Designing a nanobody against a DUF4178 domain-containing protein

The target, a DUF4178 domain-containing protein from unclassified Candidatus Riflebacteria (possibly one domain of it): MPVNLTCPSCGNIINQVTRSPQIVVCSACNSTHILNSGRLEDVGKSAILTEYPSIFELYKSYRHKDWKFTPVGRVRYDYGDGFWDEWYVRSDGGKESWVSVDEGEIAIEALAHKNIQVPPFDEINVGGTLMINRIKMTVIEKNSCTMIGAQGELPFKIVPNDTYNYIDLLGPRRVSFTIEYQGDVIDCYKGVWIDPFDITKA

The starting nanobody, numbered sequentially along its chain: QVQLVESGGGLVQPGGRLRLSCAASGFTGIIRAMQWYRQSPGTERELVAAIYSRGGTTDYGDSVKGRFTISRDNAKTTVYLEMNSLKPEDTATYYCSAYNRFELYWGRGTQVTVSS

Folding the sequences together gives this model.
């Protein structure tokens, strides 16, 4: 059952869709809020994303093969000479995951390990190895990104213009993982590349 | 067919310089990184330098920092390695690699020999 919240910046009524988002972006004024114990606290304004086209729209349903999903949140990350979007999606059964859109490439991303035990970011070298799920993985990229905009509902604390570090890992048989360093939280995601032409409106 | 073709290797005196090139062709999608590795006989392949599509960020092995510079062309399909102040310990086969997020590809390598 949706919970009605009042935007503290503009008074707009916000109908929360996910169970426990940590960030809610007001659709009327684009103020970013942290949801804490049922109360919205303003943390500033995100960059406005409402005029940027995408293959996805918030709160519209899509299908990839037998998997149906609905984007409920969107974050845009800037890396200087481009950007990518991470769409926070809710699927049938209420499961939440991510769909990345980066220069026409689309990946479904799922949490594999919460708070994974790995070396600090500064100690990891490209070309080095890590063991993930008992698989020897090669570090193929080490980088950072800046959040420049958000819409909808998000499951983590982030503030506008915040940055996080990540590493991309590749293993045998096209197994891939991304480890994200977001403050004290280090999460590992498994990625599956998909063909955008296989996505339809549901 | 994905191909990585290295060129520019050769024999050079200590203190000299070389420029390596690696041309990528046959990739579908975005080339996420291009990298240089090297290997001497009896050793493991080690990273020399990397350049990423996101932000043009670069990374270097400790033994080459300050002496080597990686760069790429505007089309992001050719990577270069400028090697300055070359030392005998830089003697190795230099390999180009590239990936599109889920696939890693290797070139055949080019020999660099630093000898008086």
């Amino acid at each position: 059952m949706p919970v009605n919240l009042t935007c503290p910046s503009c008074g707009n009524i916000i109908n929360q869709v996910t169970r426990s988002p940590q960030i809610v972006v007001c659709s009327a004024c684009n103020s970013t809020h942290i949801l804490n114990s049922g109360r919205l606290e303003d943390v500033g304004k995100s960059a406005i994303l409402t005029e940027y086209p995408s293959i996805f729209e918030l709160y519209k349903s899509y299908r990839h093969k037998d998997w149906k999903f609905t984007p409920v949140g969107r974050v845009r990350y800037d890396y200087g000479d481009g950007f990518w979007d991470e769409w926070y999606v809710r699927s049938d059964g209420g499961k939440e995951s991510w769909v990345s859109v980066d220069e026409g490439e689309i990946a479904i991303e799922a949490l594999a390990h919460k708070n994974i035990q790995v070396p600090p970011f500064d100690e990891i070298n490209v070309g080095g190895t890590l063991m993930i799920n008992r698989i020897k993985m090669t570090v193929i990229e080490k980088n950072s990104c800046t959040m420049i905009g958000a819409q909808g509902e998000l499951p983590f604390k982030i503030v506008p213009n915040d940055t996080y570090n990540y590493i991309d890992l590749l293993g045998p048989r096209r197994v891939s993982f991304t480890i994200e360093y977001q403050g004290d939280v280090i999460d590992c995601y498994k990625g599956v590349w998909i063909d955008p032409f296989d996505i339809t409106k549901a | 067919q994905v191909q990585l073709v290295e060129s520019g290797g050769g024999l050079v005196q200590p203190g000299g310089r070389l420029r390596l090139s690696c041309a990528a062709s046959g990739f579908t999608g975005i080339i996420r990184a291009m990298q240089w590795y090297r290997q001497s006989p009896g050793t493991e392949r080690e990273l020399v330098a990397a350049i990423y599509s996101r932000g043009g960020t670069t990374d270097y092995g400790d033994s080459v920092k300050g002496r080597f510079t990686i760069s790429r062309d505007n089309a992001k399909t050719t990577v270069y390695l400028e090697m300055n102040s070359l030392k005998p310990e830089d003697t190795a086969t230099y390999y180009c690699s590239a990936y599109n997020r889920f696939e890693l590809y290797w070139g055949r390598g080019t020999q660099v020999t630093v000898s008086s």

Every structure and binding outcome here is a computed prediction, and none comes from an experiment.

1. Binder R32, in CDR1, forms salt bridges with target D102 and E105. What does R to H at position 32 do? Result: a large predicted loss, with no reliable placement on the target. Histidine is shorter and mostly uncharged, so it probably cannot serve these carboxylates. The starting design remains the parent sequence, the basis for further swaps.

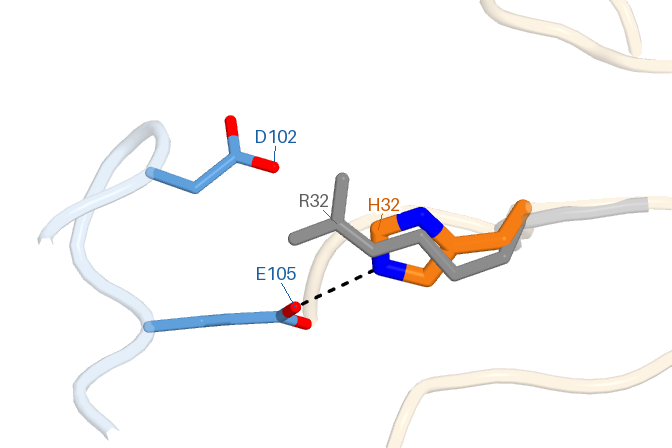
R to H at binder position 32 beside target D102 and E105, with the old side chain gray, the new one orange and target residues blue. These views use one predicted model apiece and draw its polar contacts as dashes; the description keeps to bonds found in a majority of the models.

2. What about R to N at position 32, with D to Y at 59 in CDR2 and E to Y at 103 in CDR3? Besides R32's salt bridges, binder D59 grazes target V126, and binder E103 brushes target L170 and R174. Result: predicted affinity falls sharply, and the variant is dropped. Its pose is uncertain. Losing R32's charge again is a plausible cause, but the three swaps cannot be separated.

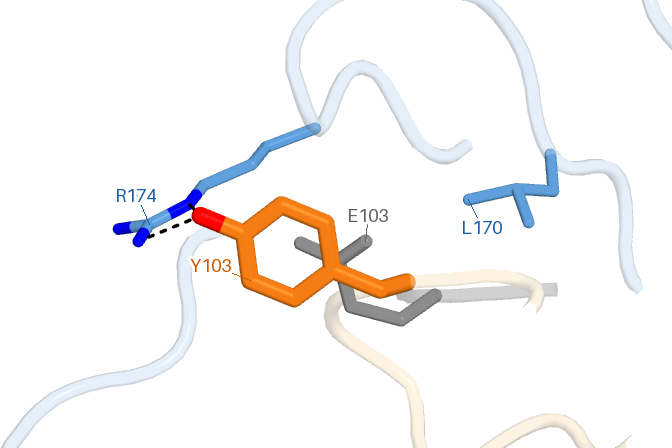
E to Y at binder position 103, with target L170 and R174.

3. Binder F102, in CDR3, rests against target W193. How does F to M at position 102 fare? Result: predicted binding is about the same, and the parent sequence stays. Methionine also lies against W193, although binder R32 loses its salt bridge to target E105. A flexible hydrophobic chain seems able to stand in for the ring.

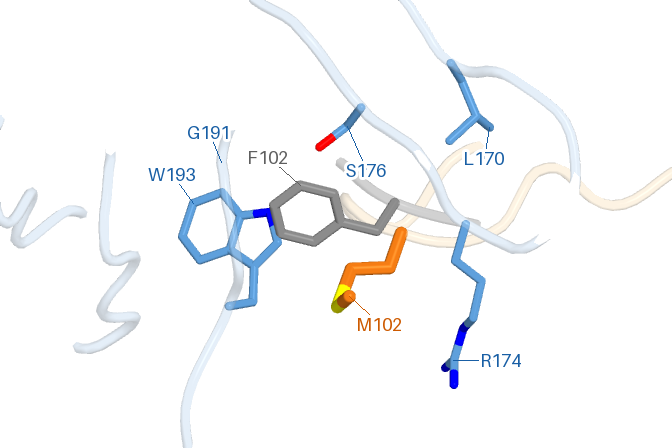
F to M at binder position 102, with target L170, R174, S176, G191 and W193.

4. Binder R101, in CDR3, has only glancing contact with target S100, D102, A107 and L170. What follows from R to S at position 101? Result: the variant is predicted to bind more weakly and is set aside. It has no dependable pose. Such light contacts explain little, though a positive charge near this acidic surface may help in this parent sequence.

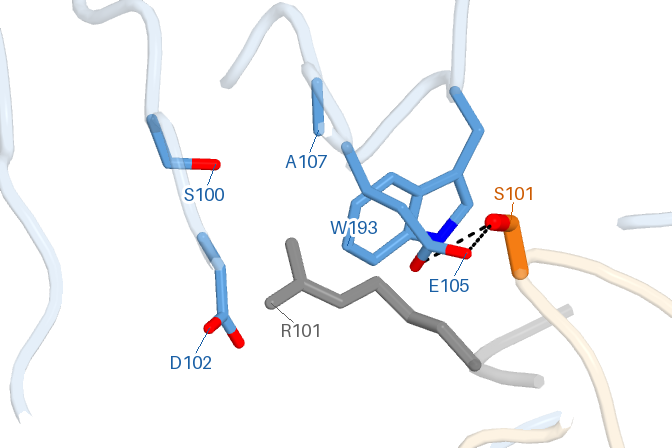
R to S at binder position 101, with target S100, D102, E105, A107 and W193.

5. Binder I30, in CDR1, lies against target E103 and E105, with a backbone hydrogen bond to E105. Binder Y52, in CDR2, contacts target E141, and binder E103 skims target L170 and R174. What happens with I to K at position 30, Y to F at 52 and E to R at 103? Result: a predicted gain, making this the parent sequence. K30 keeps the backbone bond, adds salt bridges to target D102 and E103, and hydrogen-bonds to target Y79. F52 touches target V126 as well as E141, while R103 only grazes L170. Lysine looks well suited to the acidic patch, but this variant alone cannot assign credit.

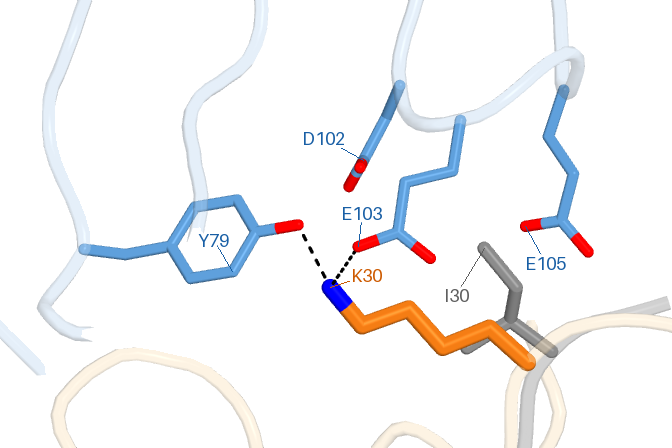
I to K at binder position 30, with target Y79, D102, E103 and E105.

6. Binder L104, in CDR3, just reaches target L170. What is the effect of L to F at position 104? Result: predicted affinity drops steeply, so leucine stays. The complex cannot be modelled with confidence. The faint original contact does not explain this, though the larger, rigid ring may crowd the loop.

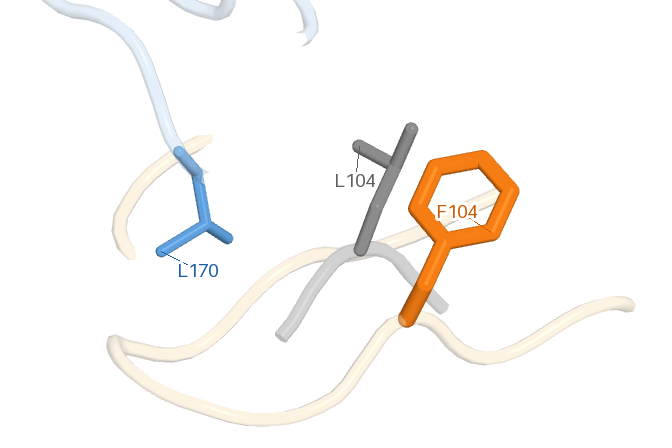
L to F at binder position 104, with target L170.

7. Binder R54, in CDR2, lies against target Y79 and W84, forms a salt bridge with D102, and hydrogen-bonds to Y166 and, through a backbone contact, N143. What comes of R to M at position 54? Result: a large predicted loss, and the swap is discarded. No trustworthy pose emerges. Methionine offers a long nonpolar chain but lacks the charged, hydrogen-bonding tip that this site probably needs.

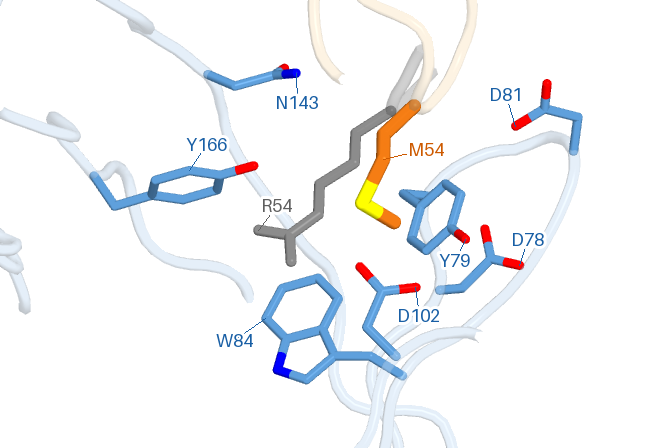
R to M at binder position 54, laid onto the parent's pose, with target D78, Y79, D81, W84, D102, N143 and Y166.

8. How do K to N at position 30, F to T at 52 and R to L at 101 act together? Binder K30 engages target Y79, D102, E103 and E105, and F52 covers target V126 and E141. Binder R101 now leans on target W193 and forms a salt bridge with E105. Result: the variant is predicted to bind far more weakly and is dropped. Its placement is unresolved. Two positive charges and a ring vanish at once, and any of these losses could matter.

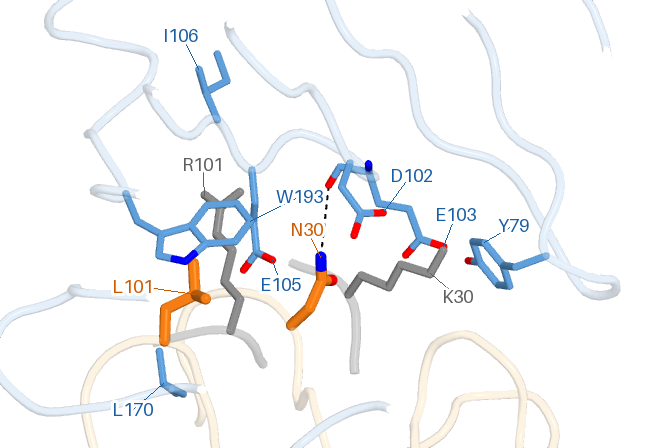
K to N at binder position 30 and R to L at 101, with target Y79, D102, E103, E105, I106, L170 and W193.

9. Binder Y99, in CDR3, sits against target I140 and L170. What does Y to F at position 99 change? Result: predicted affinity falls a long way, so tyrosine is retained. The docking becomes uncertain. Only a hydroxyl is removed, and the parent's nonpolar contacts do not explain its importance. Y99 hydrogen-bonds to target E141 in the starting design, which suggests a polar role.

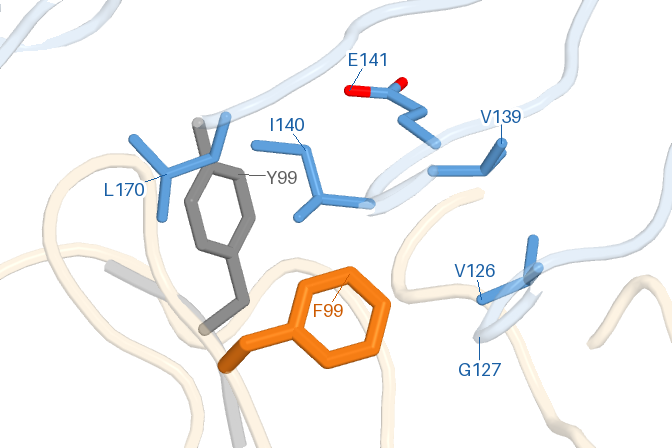
Y to F at binder position 99, with target V126, G127, V139, I140, E141 and L170.

10. Binder F102 now contacts target R174 and W193. What about F to W at position 102? Result: essentially no predicted change, and the parent sequence stands. Tryptophan meets the same two residues. As with methionine, the site appears to accept another large hydrophobic group without rewarding it.

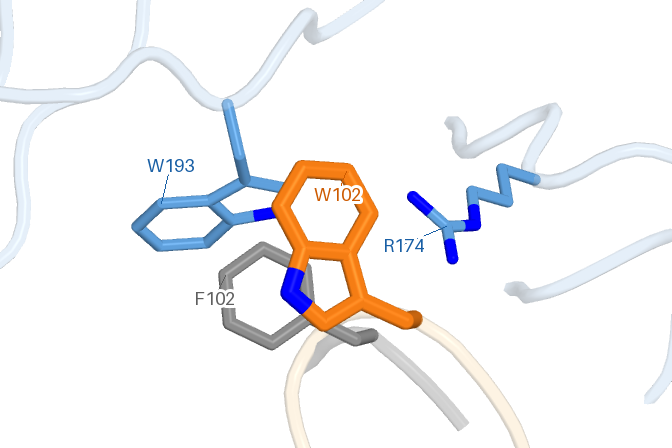
F to W at binder position 102, with target R174 and W193.

11. Binder K30 pairs with target D102 and E103 and hydrogen-bonds to Y79 and E105. What happens with K to I at position 30, which restores the starting residue? Result: a large predicted loss, so lysine stays. No convincing pose is found. This isolates K30 as important alongside binder F52 and R103, probably because isoleucine cannot pair with carboxylates.

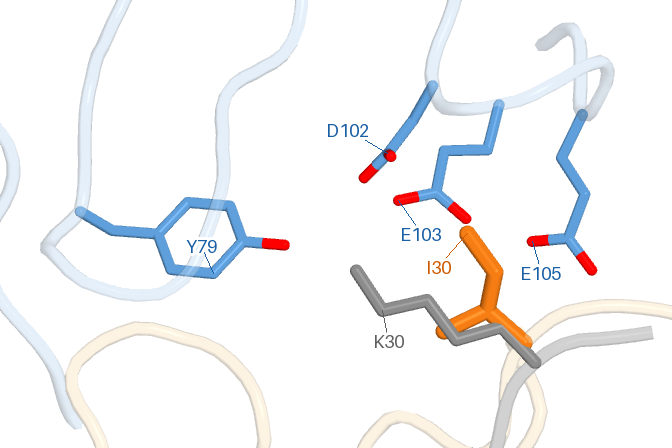
K to I at binder position 30, with target Y79, D102, E103 and E105.

12. Binder F52 contacts target V126 and E141, D59 brushes target V126, and R101 meets target E105 and W193. What do F to T at position 52, D to K at 59 and R to E at 101 produce? Result: the variant is predicted to bind much more weakly and is not kept. Its pose is unreliable. Glutamate may be repelled by target E105, and threonine offers less surface than phenylalanine, but no swap is isolated.

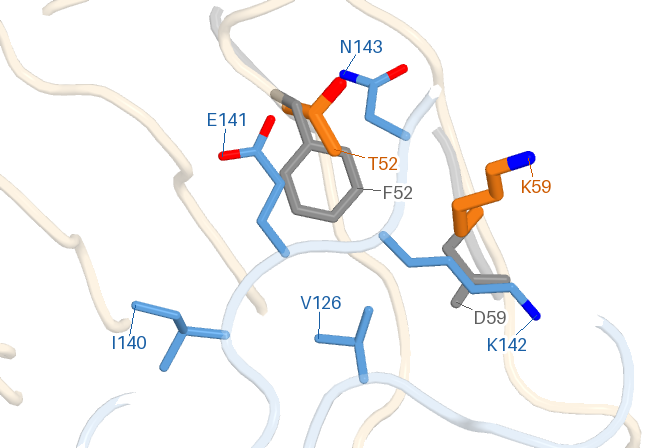
F to T at binder position 52 and D to K at 59, laid onto the parent's pose, with target V126, I140, E141, K142 and N143.

13. Binder R101 lies along target W193 and pairs with E105. How does R to K at position 101 compare? Result: predicted affinity holds about level, leaving the parent sequence in place. Lysine keeps the W193 contact without the salt bridge, and binder K30 stops packing against target E103. The bridge from position 101 therefore seems dispensable.

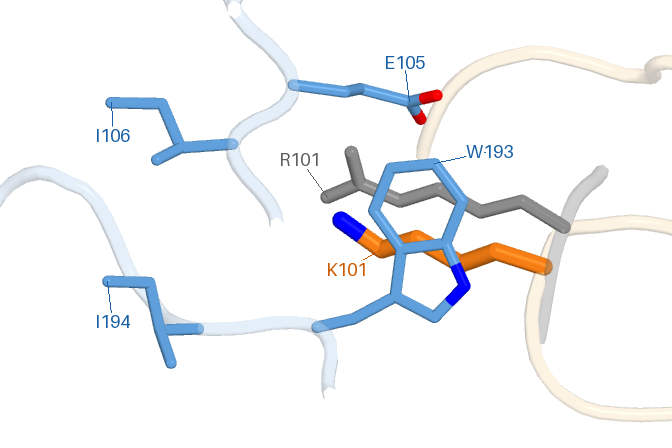
R to K at binder position 101, with target E105, I106, W193 and I194.

14. Binder G55, in CDR2, shares a backbone hydrogen bond with target Y79. What follows from G to D at position 55? Result: a predicted loss, and glycine stays. Aspartate finds no lasting partner, and the nanobody shifts. Binder K30 gives up its salt bridges to target D102 and E103 and its backbone bond to E105, moving to D81, while binder R32 meets target Y79. A side chain here may disturb the close backbone approach.

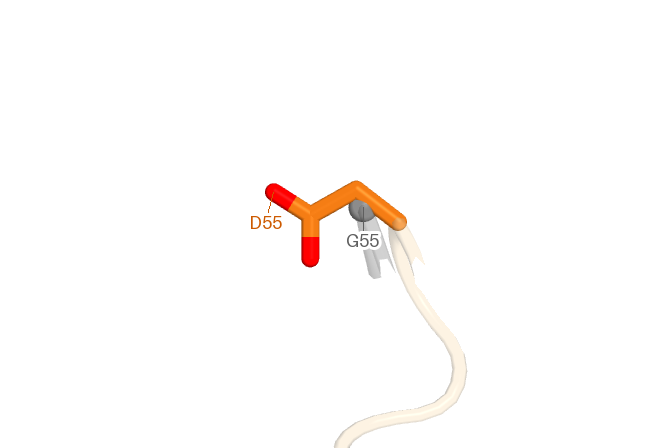
G to D at binder position 55, with the old binder laid onto the new pose and no target residue close enough to draw.

15. Starting again from G55 and its backbone bond to target Y79, what does G to E at position 55 do? Result: predicted binding is roughly unchanged, and the swap is not adopted. Glutamate also lacks a stable contact, and the pose shifts with the same losses at binder K30. This time K30 forms a salt bridge with target D81, which may compensate.

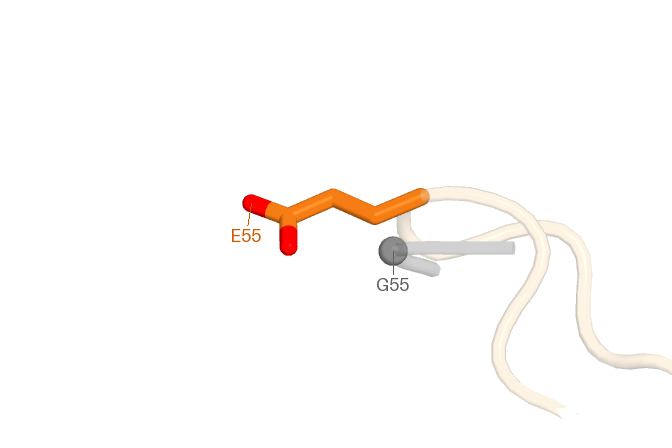
G to E at binder position 55, with the old binder laid onto the new pose and no target residue near enough to show.

16. Binder N100, in CDR3, has no consistent contact with the target. What comes of N to Q at position 100? Result: a large predicted gain, and this variant becomes the parent sequence. Q100 only brushes target E105, but other contacts rearrange. Binder R32 trades its salt bridges to target D102 and E105 for ones to E141 and D168. Binder D59 settles against target V126, and K30 loses its backbone bond to E105. The benefit is probably indirect, arising from how the loops sit.

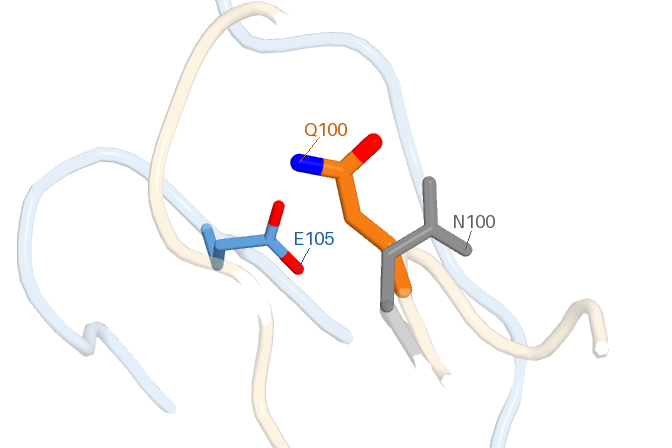
N to Q at binder position 100, with target E105.

17. Binder R101 now has a salt bridge to target E105, a backbone hydrogen bond to R174 and contact with W193. How does R to S at position 101 fare in this setting? Result: predicted affinity rises, and the swap is kept. Serine preserves the R174 bond and W193 contact, and forms hydrogen bonds with E105 and W193, including a backbone bond to E105. The same swap gives a predicted loss in variant 4, so the intervening changes probably position the loop where a small polar residue can reach these partners.

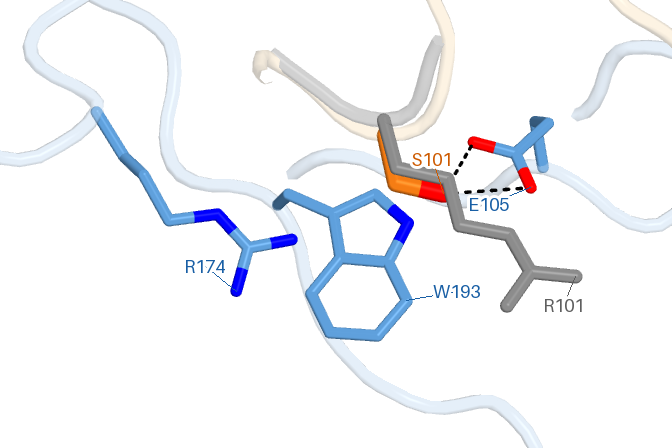
R to S at binder position 101, with target E105, R174 and W193.

Variant 17 is the best design overall and is predicted to bind far more tightly than the start, with a confidently modelled interface. It carries K30, F52, Q100, S101 and R103.

Its sequence: QVQLVESGGGLVQPGGRLRLSCAASGFTGKIRAMQWYRQSPGTERELVAAIFSRGGTTDYGDSVKGRFTISRDNAKTTVYLEMNSLKPEDTATYYCSAYQSFRLYWGRGTQVTVSS

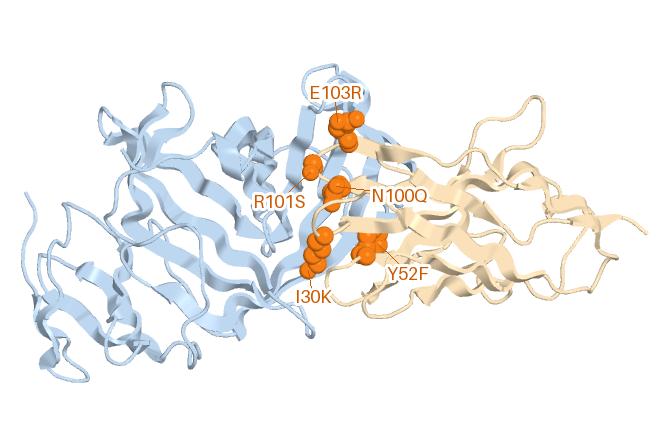
The whole final complex, with the target pale blue, the binder pale orange and side chains that differ from the start as orange spheres.

Against this target, the predictions favor long, positively charged side chains facing the acidic residues. Binder K30 pairs with target D102 and E103, R32 with target E141 and D168, and R54 with target D102 beside the rings of Y79 and W84. They also favor tyrosine at binder position 99 against target I140 and L170, and leucine at 104 against I140. Binder position 102, on target W193, accepts phenylalanine, methionine or tryptophan in the backgrounds tried. F52 covers target V126 and E141, though its own contribution is never isolated.

In CDR3, the predictions favor glutamine at position 100 and, with that and the earlier swaps in place, serine at 101 to hydrogen-bond with target E105 and W193. They argue against removing the charge at binder positions 30, 32 or 54, putting phenylalanine at 99 or 104, or replacing G55 with aspartate.